Designing a nanobody against a Por secretion system sorting domain

The target is the Por secretion system C-terminal sorting domain from Raineya orbicola: MYNPVLENWAVERVYPNPAQNKANIDLVALFDENYTIKLFNLQGIEMYEQKGSINKGFNQIEVQFGNNLPKGTYLLLLTTPSQMYQHKLIVQ

The starting binder is a nanobody of 116 residues: EVQLVESGGGLVQAGGSLRLSCAASGSISGIAITGWYRQAPGKQRVVVASIEGSGKTDYSNSVKGRFTISRDNAKNTVYLQMNSLKPEDTAVYYCWLVTLEAPAYWGQGTQVTVSS

A model of the two together, with the target as the first chain:
């Protein structure tokens, strides 16, 4: 469904895909916000959480989920107080 | 496909309470997280509360202690209990649901108006 609300930030890409122990999120933001990133497994269980800051302008966020995450498909959810973004991430 | 139907909005005096409901219908492969955003007139949409499939909850600072999010899995319904309402809580409240498959689903919104 289309949401007509003005977005603060937009994700340009998430890489690498597949990922091993980390991934990067490139995004551009209109103003500063604090973010939360979560990875959910296919059973909907949160397996990883990371918090940090989005700054106005270009951001490259390194998602450092490490070597202990079981291999498989995850839902990556990036949220801030204003909005959210989801991406399918394959960990191998 | 999933449809979200919000209810429970309305006009209430400051200090009062409302309970919002969001019923999900359709075929759901799995819920990662669901919750509520709100948008006041002329302002950016902001997060209110969320609840994960596991039951883990999170709240914005402006509503902590006053609002409670909960789920009824048998009814595929999420609730937002809003107590001690203030005029600054006036907004359209949108429920949302993130499944394990994209895209996220959004309700059409329900108006909450808190008069002084």
């Amino acid at each position: 469904m289309y949401n007509p609300v003005l977005e603060n930030w937009a994700v340009e890409r998430v890489y690498p895909n597949p990922a091993q122990n980390k991934a990067n999120i490139d995004l551009v933001a209109l103003f500063d916000e604090n973010y939360t990133i979560k990875l959910f497994n296919l059973q909907g269980i949160e397996m990883y959480e990371q918090k940090g800051s989005i700054n106005k302008g270009f951001n490259q966020i390194e998602v450092q989920f490490g070597n202990n995450l079981p291999k498989g498909t995850y839902l990556l959810l990036l949220t801030t107080p204003s909005q959210m973004y989801q991406h399918k991430l394959i960990v191998q | 496909e999933v449809q979200l139907v919000e209810s429970g909005g309305g006009l209430v005096q400051a200090g009062g309470s409302l309970r919002l409901s969001c019923a999900a219908s359709g075929s759901i492969s799995g819920i990662a997280i669901t919750g509520w955003y709100r948008q006041a007139p002329g302002k950016q949409r902001v997060v209110v509360a969320s609840i994960e499939g596991s039951g883990k909850t999170d709240y914005s600072n402006s509503v902590k202690g006053r609002f409670t999010i909960s789920r009824d899995n048998a009814k595929n319904t999420v609730y937002l209990q809003m107590n001690s309402l203030k005029p600054e809580d006036t907004a359209v409240y949108y429920c949302w649901l993130v499944t394990l498959e994209a895209p996220a689903y959004w309700g059409q919104g329900t108006q909450v108006t808190v008069s002084s």

The site spans target strands bearing Lys38, Phe40, Leu75, Leu77 and Met84, together with the loops around Leu42 and Pro81. The nanobody meets it with both its complementarity-determining regions (CDRs) and its framework. Residues are numbered sequentially along each chain, not by an antibody scheme. All structures and binding changes here are computed predictions of each variant's interface, not measurements. Each variant is built on, and compared with, the best design so far, called the working design.

The first variant combines I33V in CDR1 with L100F in CDR3. The binder's Ile33 rests on the target's Phe40, and its Leu100 on the target's Leu42. The prediction is essentially level, so neither substitution is kept. Val33 only grazes Phe40 and Leu77, while Phe100 spreads across target residues Phe40, Asn41, Leu42, Tyr74 and Leu75. A gain at one position may offset a loss at the other.

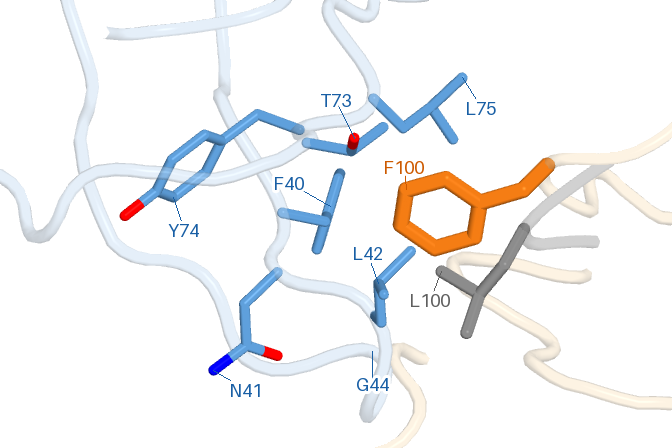
L100F beside Phe40, Leu42 and Leu75, with the old side chain gray, the new one orange and target residues blue. Throughout, dashed lines are the polar contacts of just the one model drawn; the text follows the consensus of the predictions, so the two can differ.

L100E puts a carboxylate in place of the leucine that touches the target's Leu42. This variant comes out far behind in the prediction, with no reliable binding pose. A charged group probably pays too much to shed its water against a nonpolar surface.

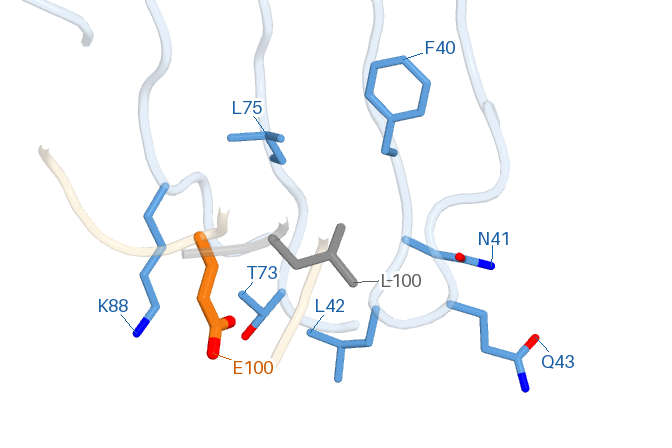
L100E with target residues Phe40, Leu42, Leu75 and Lys88.

I33E and V98Y together alter the binder's contacts with the target's Phe40 and Leu77, respectively. The expected result is a much weaker binder, and no convincing complex forms. Either a charge beside Phe40 or a bulky ring at CDR3 position 98 could be responsible.

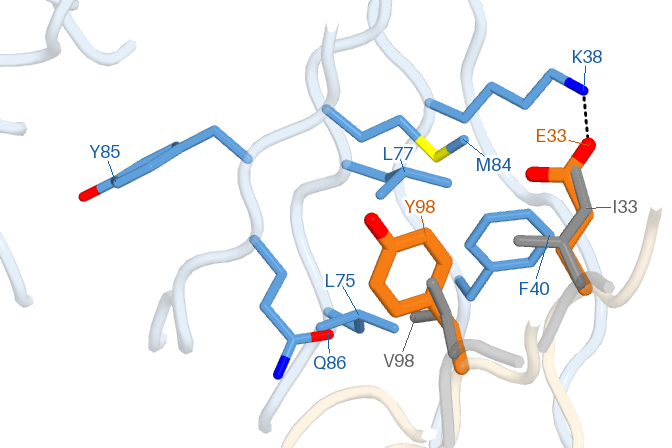
V98Y and I33E with target residues Phe40, Leu75, Leu77 and Met84.

The next pair is D58E and L100V. Asp58, in CDR2, has no lasting contact with the target, while Leu100 lies against Leu42. The pair comes out ahead in the prediction and becomes the working design. Glu58 forms salt bridges with the target's Lys38 and Lys51, despite the like charge of nearby Glu49, and Val100 touches Leu42 and Leu75. Longer reach at 58 and a more compact side chain at 100 may both help, though this comparison cannot separate them.

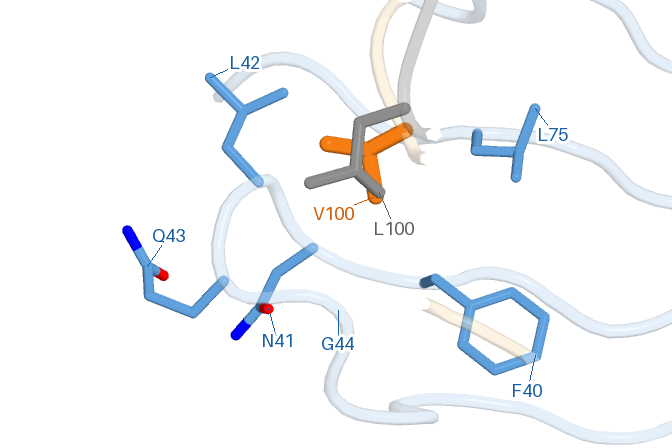
L100V with target residues Phe40, Leu42 and Leu75.

E58K reverses the charge of the binder residue that pairs with Lys38 and Lys51. Predicted binding falls sharply, and the nanobody finds no dependable pose. Repulsion from those target lysines is the likely cause, and Glu58 stays.

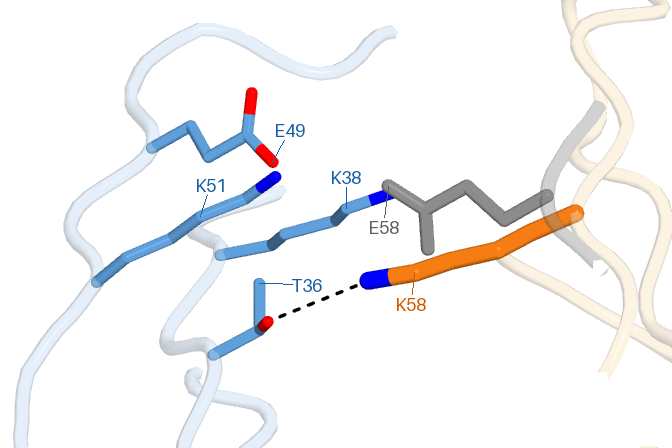
E58K with target residues Lys38, Glu49 and Lys51.

W96H and V100R both change CDR3, where Trp96 covers the target's Met84 and Val100 meets Leu42 and Leu75. This variant is expected to be a far weaker binder, and its placement on the target is uncertain. Both substitutions bring polar groups to hydrophobic contacts, so either could do the damage.

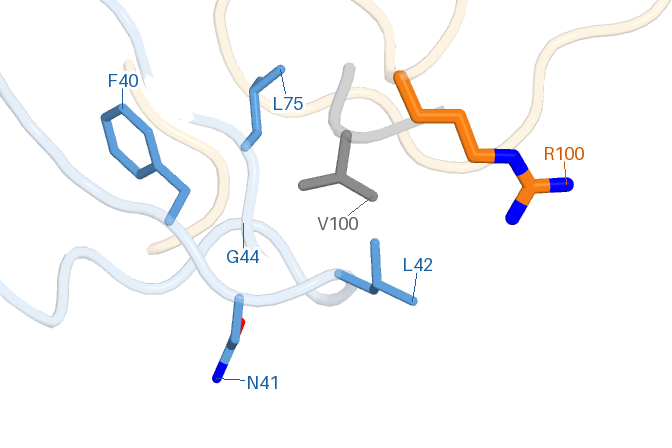
V100R with target residues Phe40, Leu42 and Leu75.

I33W enlarges the binder side chain that sits on the target's Phe40. It lands far behind in the prediction, without a trustworthy pose. The indole is probably too large for the space that isoleucine fills.

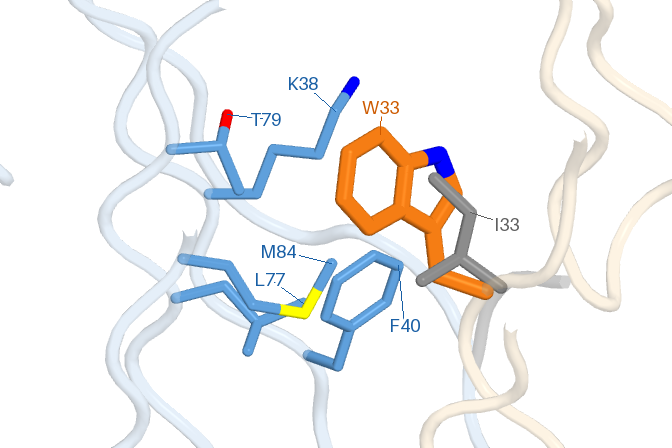
I33W with target residues Lys38, Phe40, Leu77 and Met84.

E58D shortens the acid that reaches the target's Lys38 and Lys51, leaving Val100 in place. A weaker binder is expected. Asp58 makes no steady contact, which suggests that glutamate's extra methylene lets the charge reach its partners and that D58E contributed to the earlier gain.

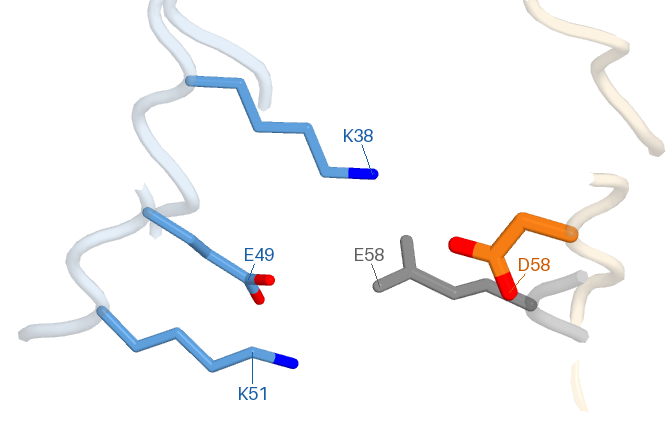
E58D with target residues Lys38, Glu49 and Lys51.

I33Y offers the target's Phe40 a phenol ring in place of isoleucine. The variant comes out far behind in the prediction, although Tyr33 packs against both Phe40 and Leu77. Those contacts do not explain the loss, but together with the tryptophan result it suggests that large rings fit poorly here.

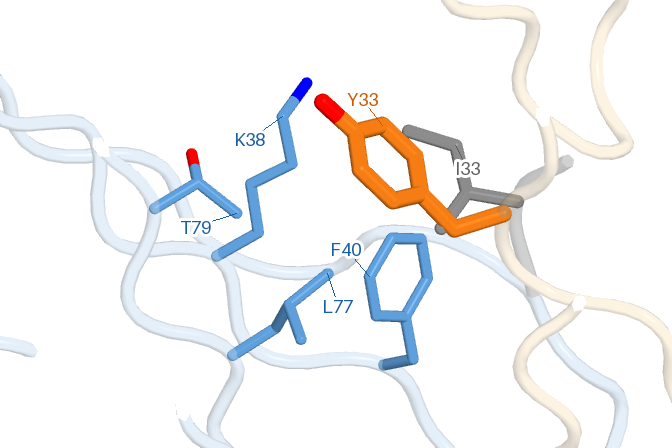
I33Y with target residues Lys38, Phe40 and Leu77.

E52Y is paired with E58D, both in CDR2. Glu52 forms a salt bridge with the target's Lys38 and lies against Phe40 and Glu46, while Glu58 pairs with Lys38 and Lys51. The prediction puts this variant behind. Tyr52 leans on Lys38 and Phe40, Asp58 only brushes Lys38, and the salt bridges at both positions are gone. Since E58D alone is also unfavorable in this background, the tyrosine's own effect is unclear.

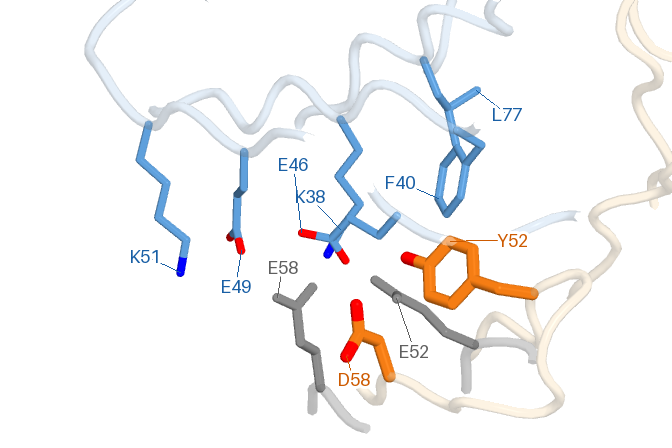
E52Y and E58D with target residues Lys38, Phe40, Glu46 and Lys51.

G53Y adds a side chain at a CDR2 position with no steady target contact. The variant is expected to be a stronger binder and becomes the working design. Tyr53 lies against the target's Gly44 and Ile45, and covering this loop apparently outweighs the loss of the salt bridge between Glu58 and Lys51.

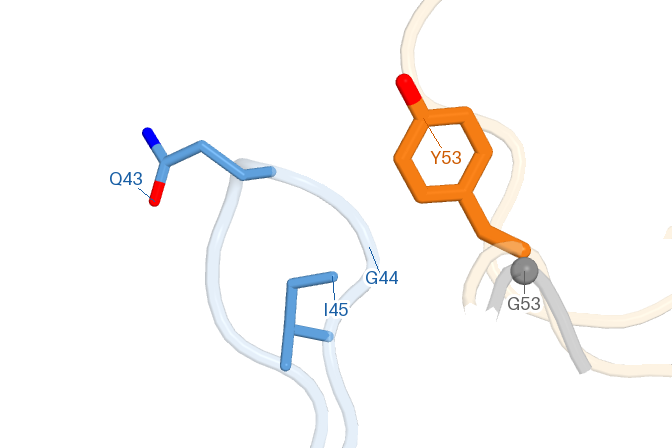
G53Y with target residues Gln43, Gly44 and Ile45.

V100L restores the original leucine where the binder's valine now touches Leu42. It comes out behind in the prediction, even though Leu100 reaches both Leu42 and Leu75. The contacts offer no clear reason, but this single substitution shows that valine is preferred to leucine in this background.

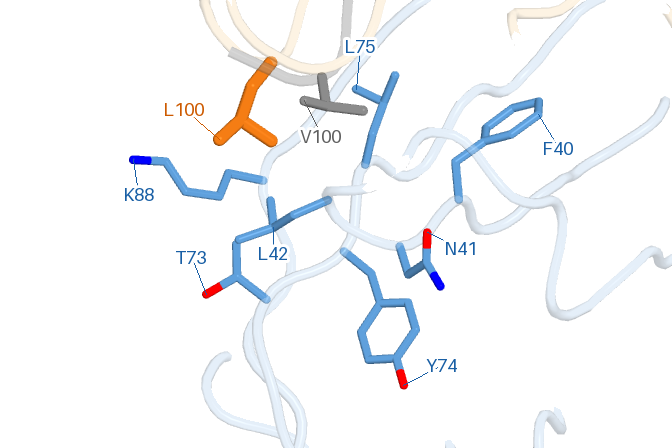
V100L with target residues Phe40, Leu42 and Leu75.

P103D replaces a CDR3 proline that only grazes the target's Gln86. This variant comes out ahead in the prediction and is carried forward, although Asp103 has no steady contact of its own. Elsewhere, the binder's Ile33 gains packing on Leu77, Val98 on Leu75 and Ala102 on His87, while backbone hydrogen bonds to Gln86 are lost. The benefit is probably indirect, with removal of the rigid proline letting the loop settle differently.

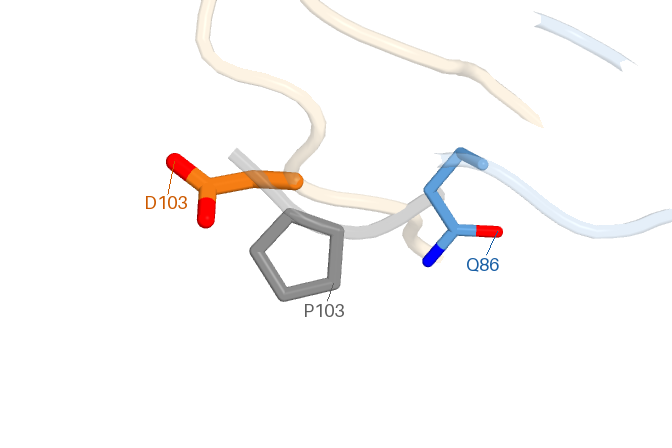
P103D with target residue Gln86.

I33T and V100F change the isoleucine now lying on the target's Phe40 and Leu77 and the valine on Leu42. A much weaker binder is expected. Thr33 keeps Leu77 but loses Phe40, as does the binder's Ala32, while Phe100 touches Leu42 and Gly44. Poorer coverage of Phe40 is a plausible cause, though the larger residue at 100 may share the blame.

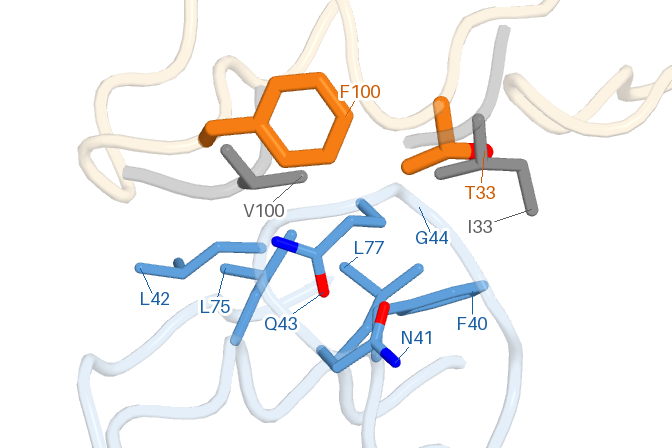
V100F and I33T with target residues Phe40, Leu42, Gly44 and Leu77.

E58D is tried again, now that the binder's Glu58 pairs with Lys38 but no longer with Lys51. This time the prediction hardly moves, and Glu58 is retained. Asp58 again makes no lasting contact. With Lys51 already out of play, shortening the acid may simply cost less.

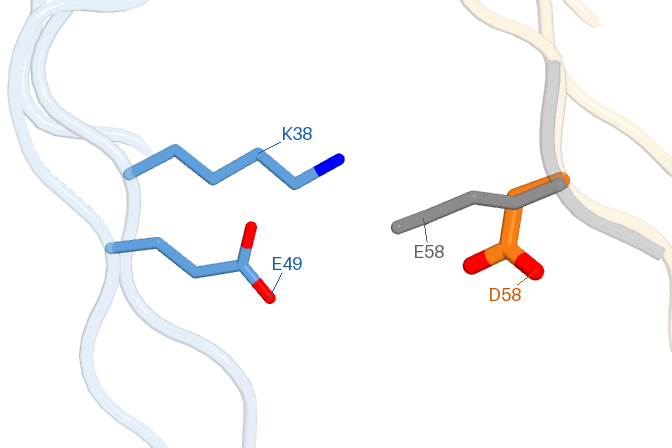
E58D with target residues Lys38 and Glu49.

Y53G and V100L undo the tyrosine on the target's Gly44 and Ile45 and the valine on Leu42. Together they fall far behind in the prediction. Gly53 loses its hold on the loop, and Leu100 touches Gly44 instead of Leu42. The result agrees with the separate comparisons favoring Tyr53 and Val100.

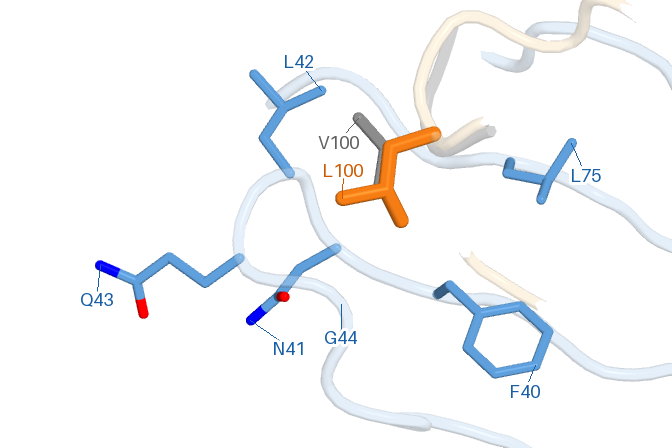
V100L with target residues Phe40, Leu42, Gly44 and Leu75.

E52Q removes the charge from the binder residue that pairs with Lys38, packs on Phe40 and sits close to the target's Glu46. Expected binding is about unchanged, and Glu52 stays. Gln52 keeps the Phe40 contact and forms a hydrogen bond with Glu46. That bond, along with relief of like-charge repulsion, probably makes up for the lost salt bridge.

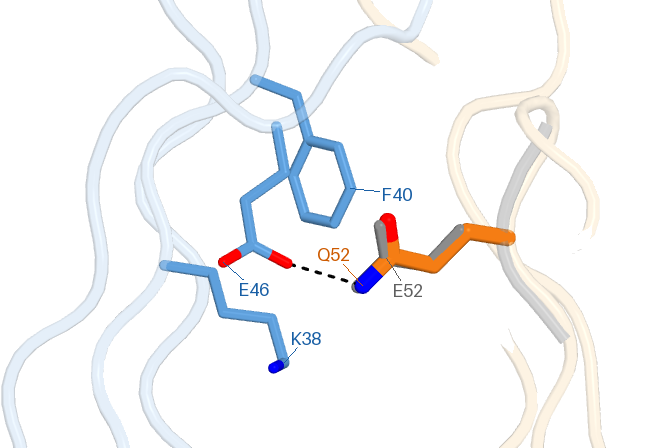
E52Q with target residues Lys38, Phe40 and Glu46.

E52L makes the same position, amid the target's Lys38, Phe40 and Glu46, entirely nonpolar. The prediction places it far behind. Leu52 still packs on Phe40 and Glu46 but offers neither charged neighbor a polar partner, and the binder's Tyr53 loses its contact with Ile45. Position 52 therefore seems to benefit from a polar tip, charged or not.

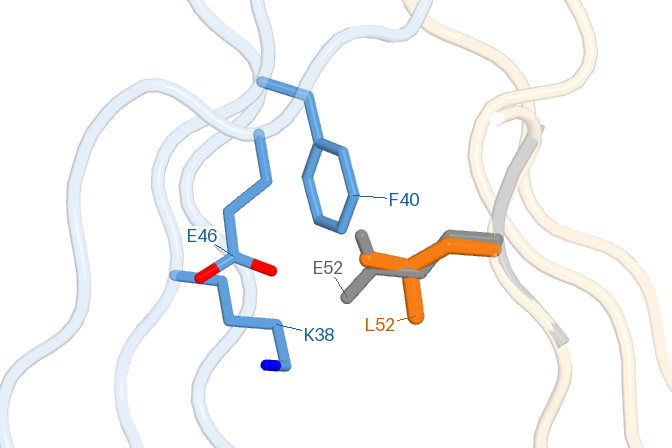
E52L with target residues Lys38, Phe40 and Glu46.

The best design carries G53Y, D58E, L100V and P103D. It comes out far ahead of the starting nanobody in the prediction, with a confidently modelled interface.

Its sequence is: EVQLVESGGGLVQAGGSLRLSCAASGSISGIAITGWYRQAPGKQRVVVASIEYSGKTEYSNSVKGRFTISRDNAKNTVYLQMNSLKPEDTAVYYCWLVTVEADAYWGQGTQVTVSS

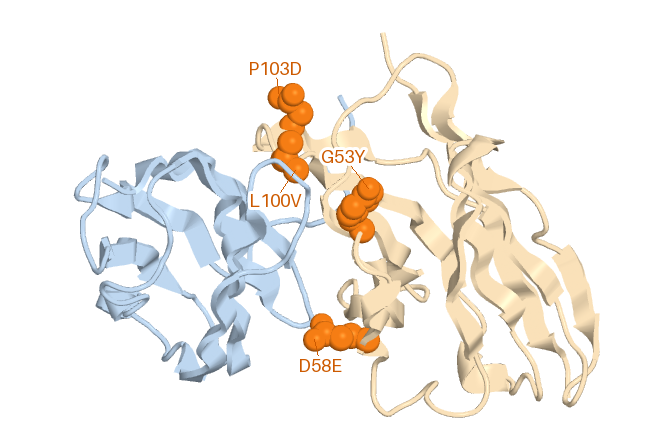
The whole final complex, with the target pale blue, the binder pale orange and side chains that differ from the start shown as orange spheres.

For this target, the predictions favor compact nonpolar side chains on the patch formed by Phe40, Leu42, Leu75 and Leu77, supplied by the binder's Ile33, Val98 and Val100. They also favor tyrosine at binder position 53 to cover the target's Gly44 and Ile45, and aspartate over proline at 103, probably for the sake of loop shape. Around the target's Lys38, they favor glutamate or glutamine at binder position 52 and an acid at 58, where glutamate has the better reach.

Other contacts in the best design were not tested individually. The binder's Tyr37, Trp96 and Trp106 gather on Met84, Val47 forms a backbone hydrogen bond with Pro81, Lys56 pairs with Glu46 and Glu49, and Glu101 pairs with Lys88. The predictions argue against large aromatic rings at binder position 33, charge on the hydrophobic patch, leucine at 52 and lysine at 58.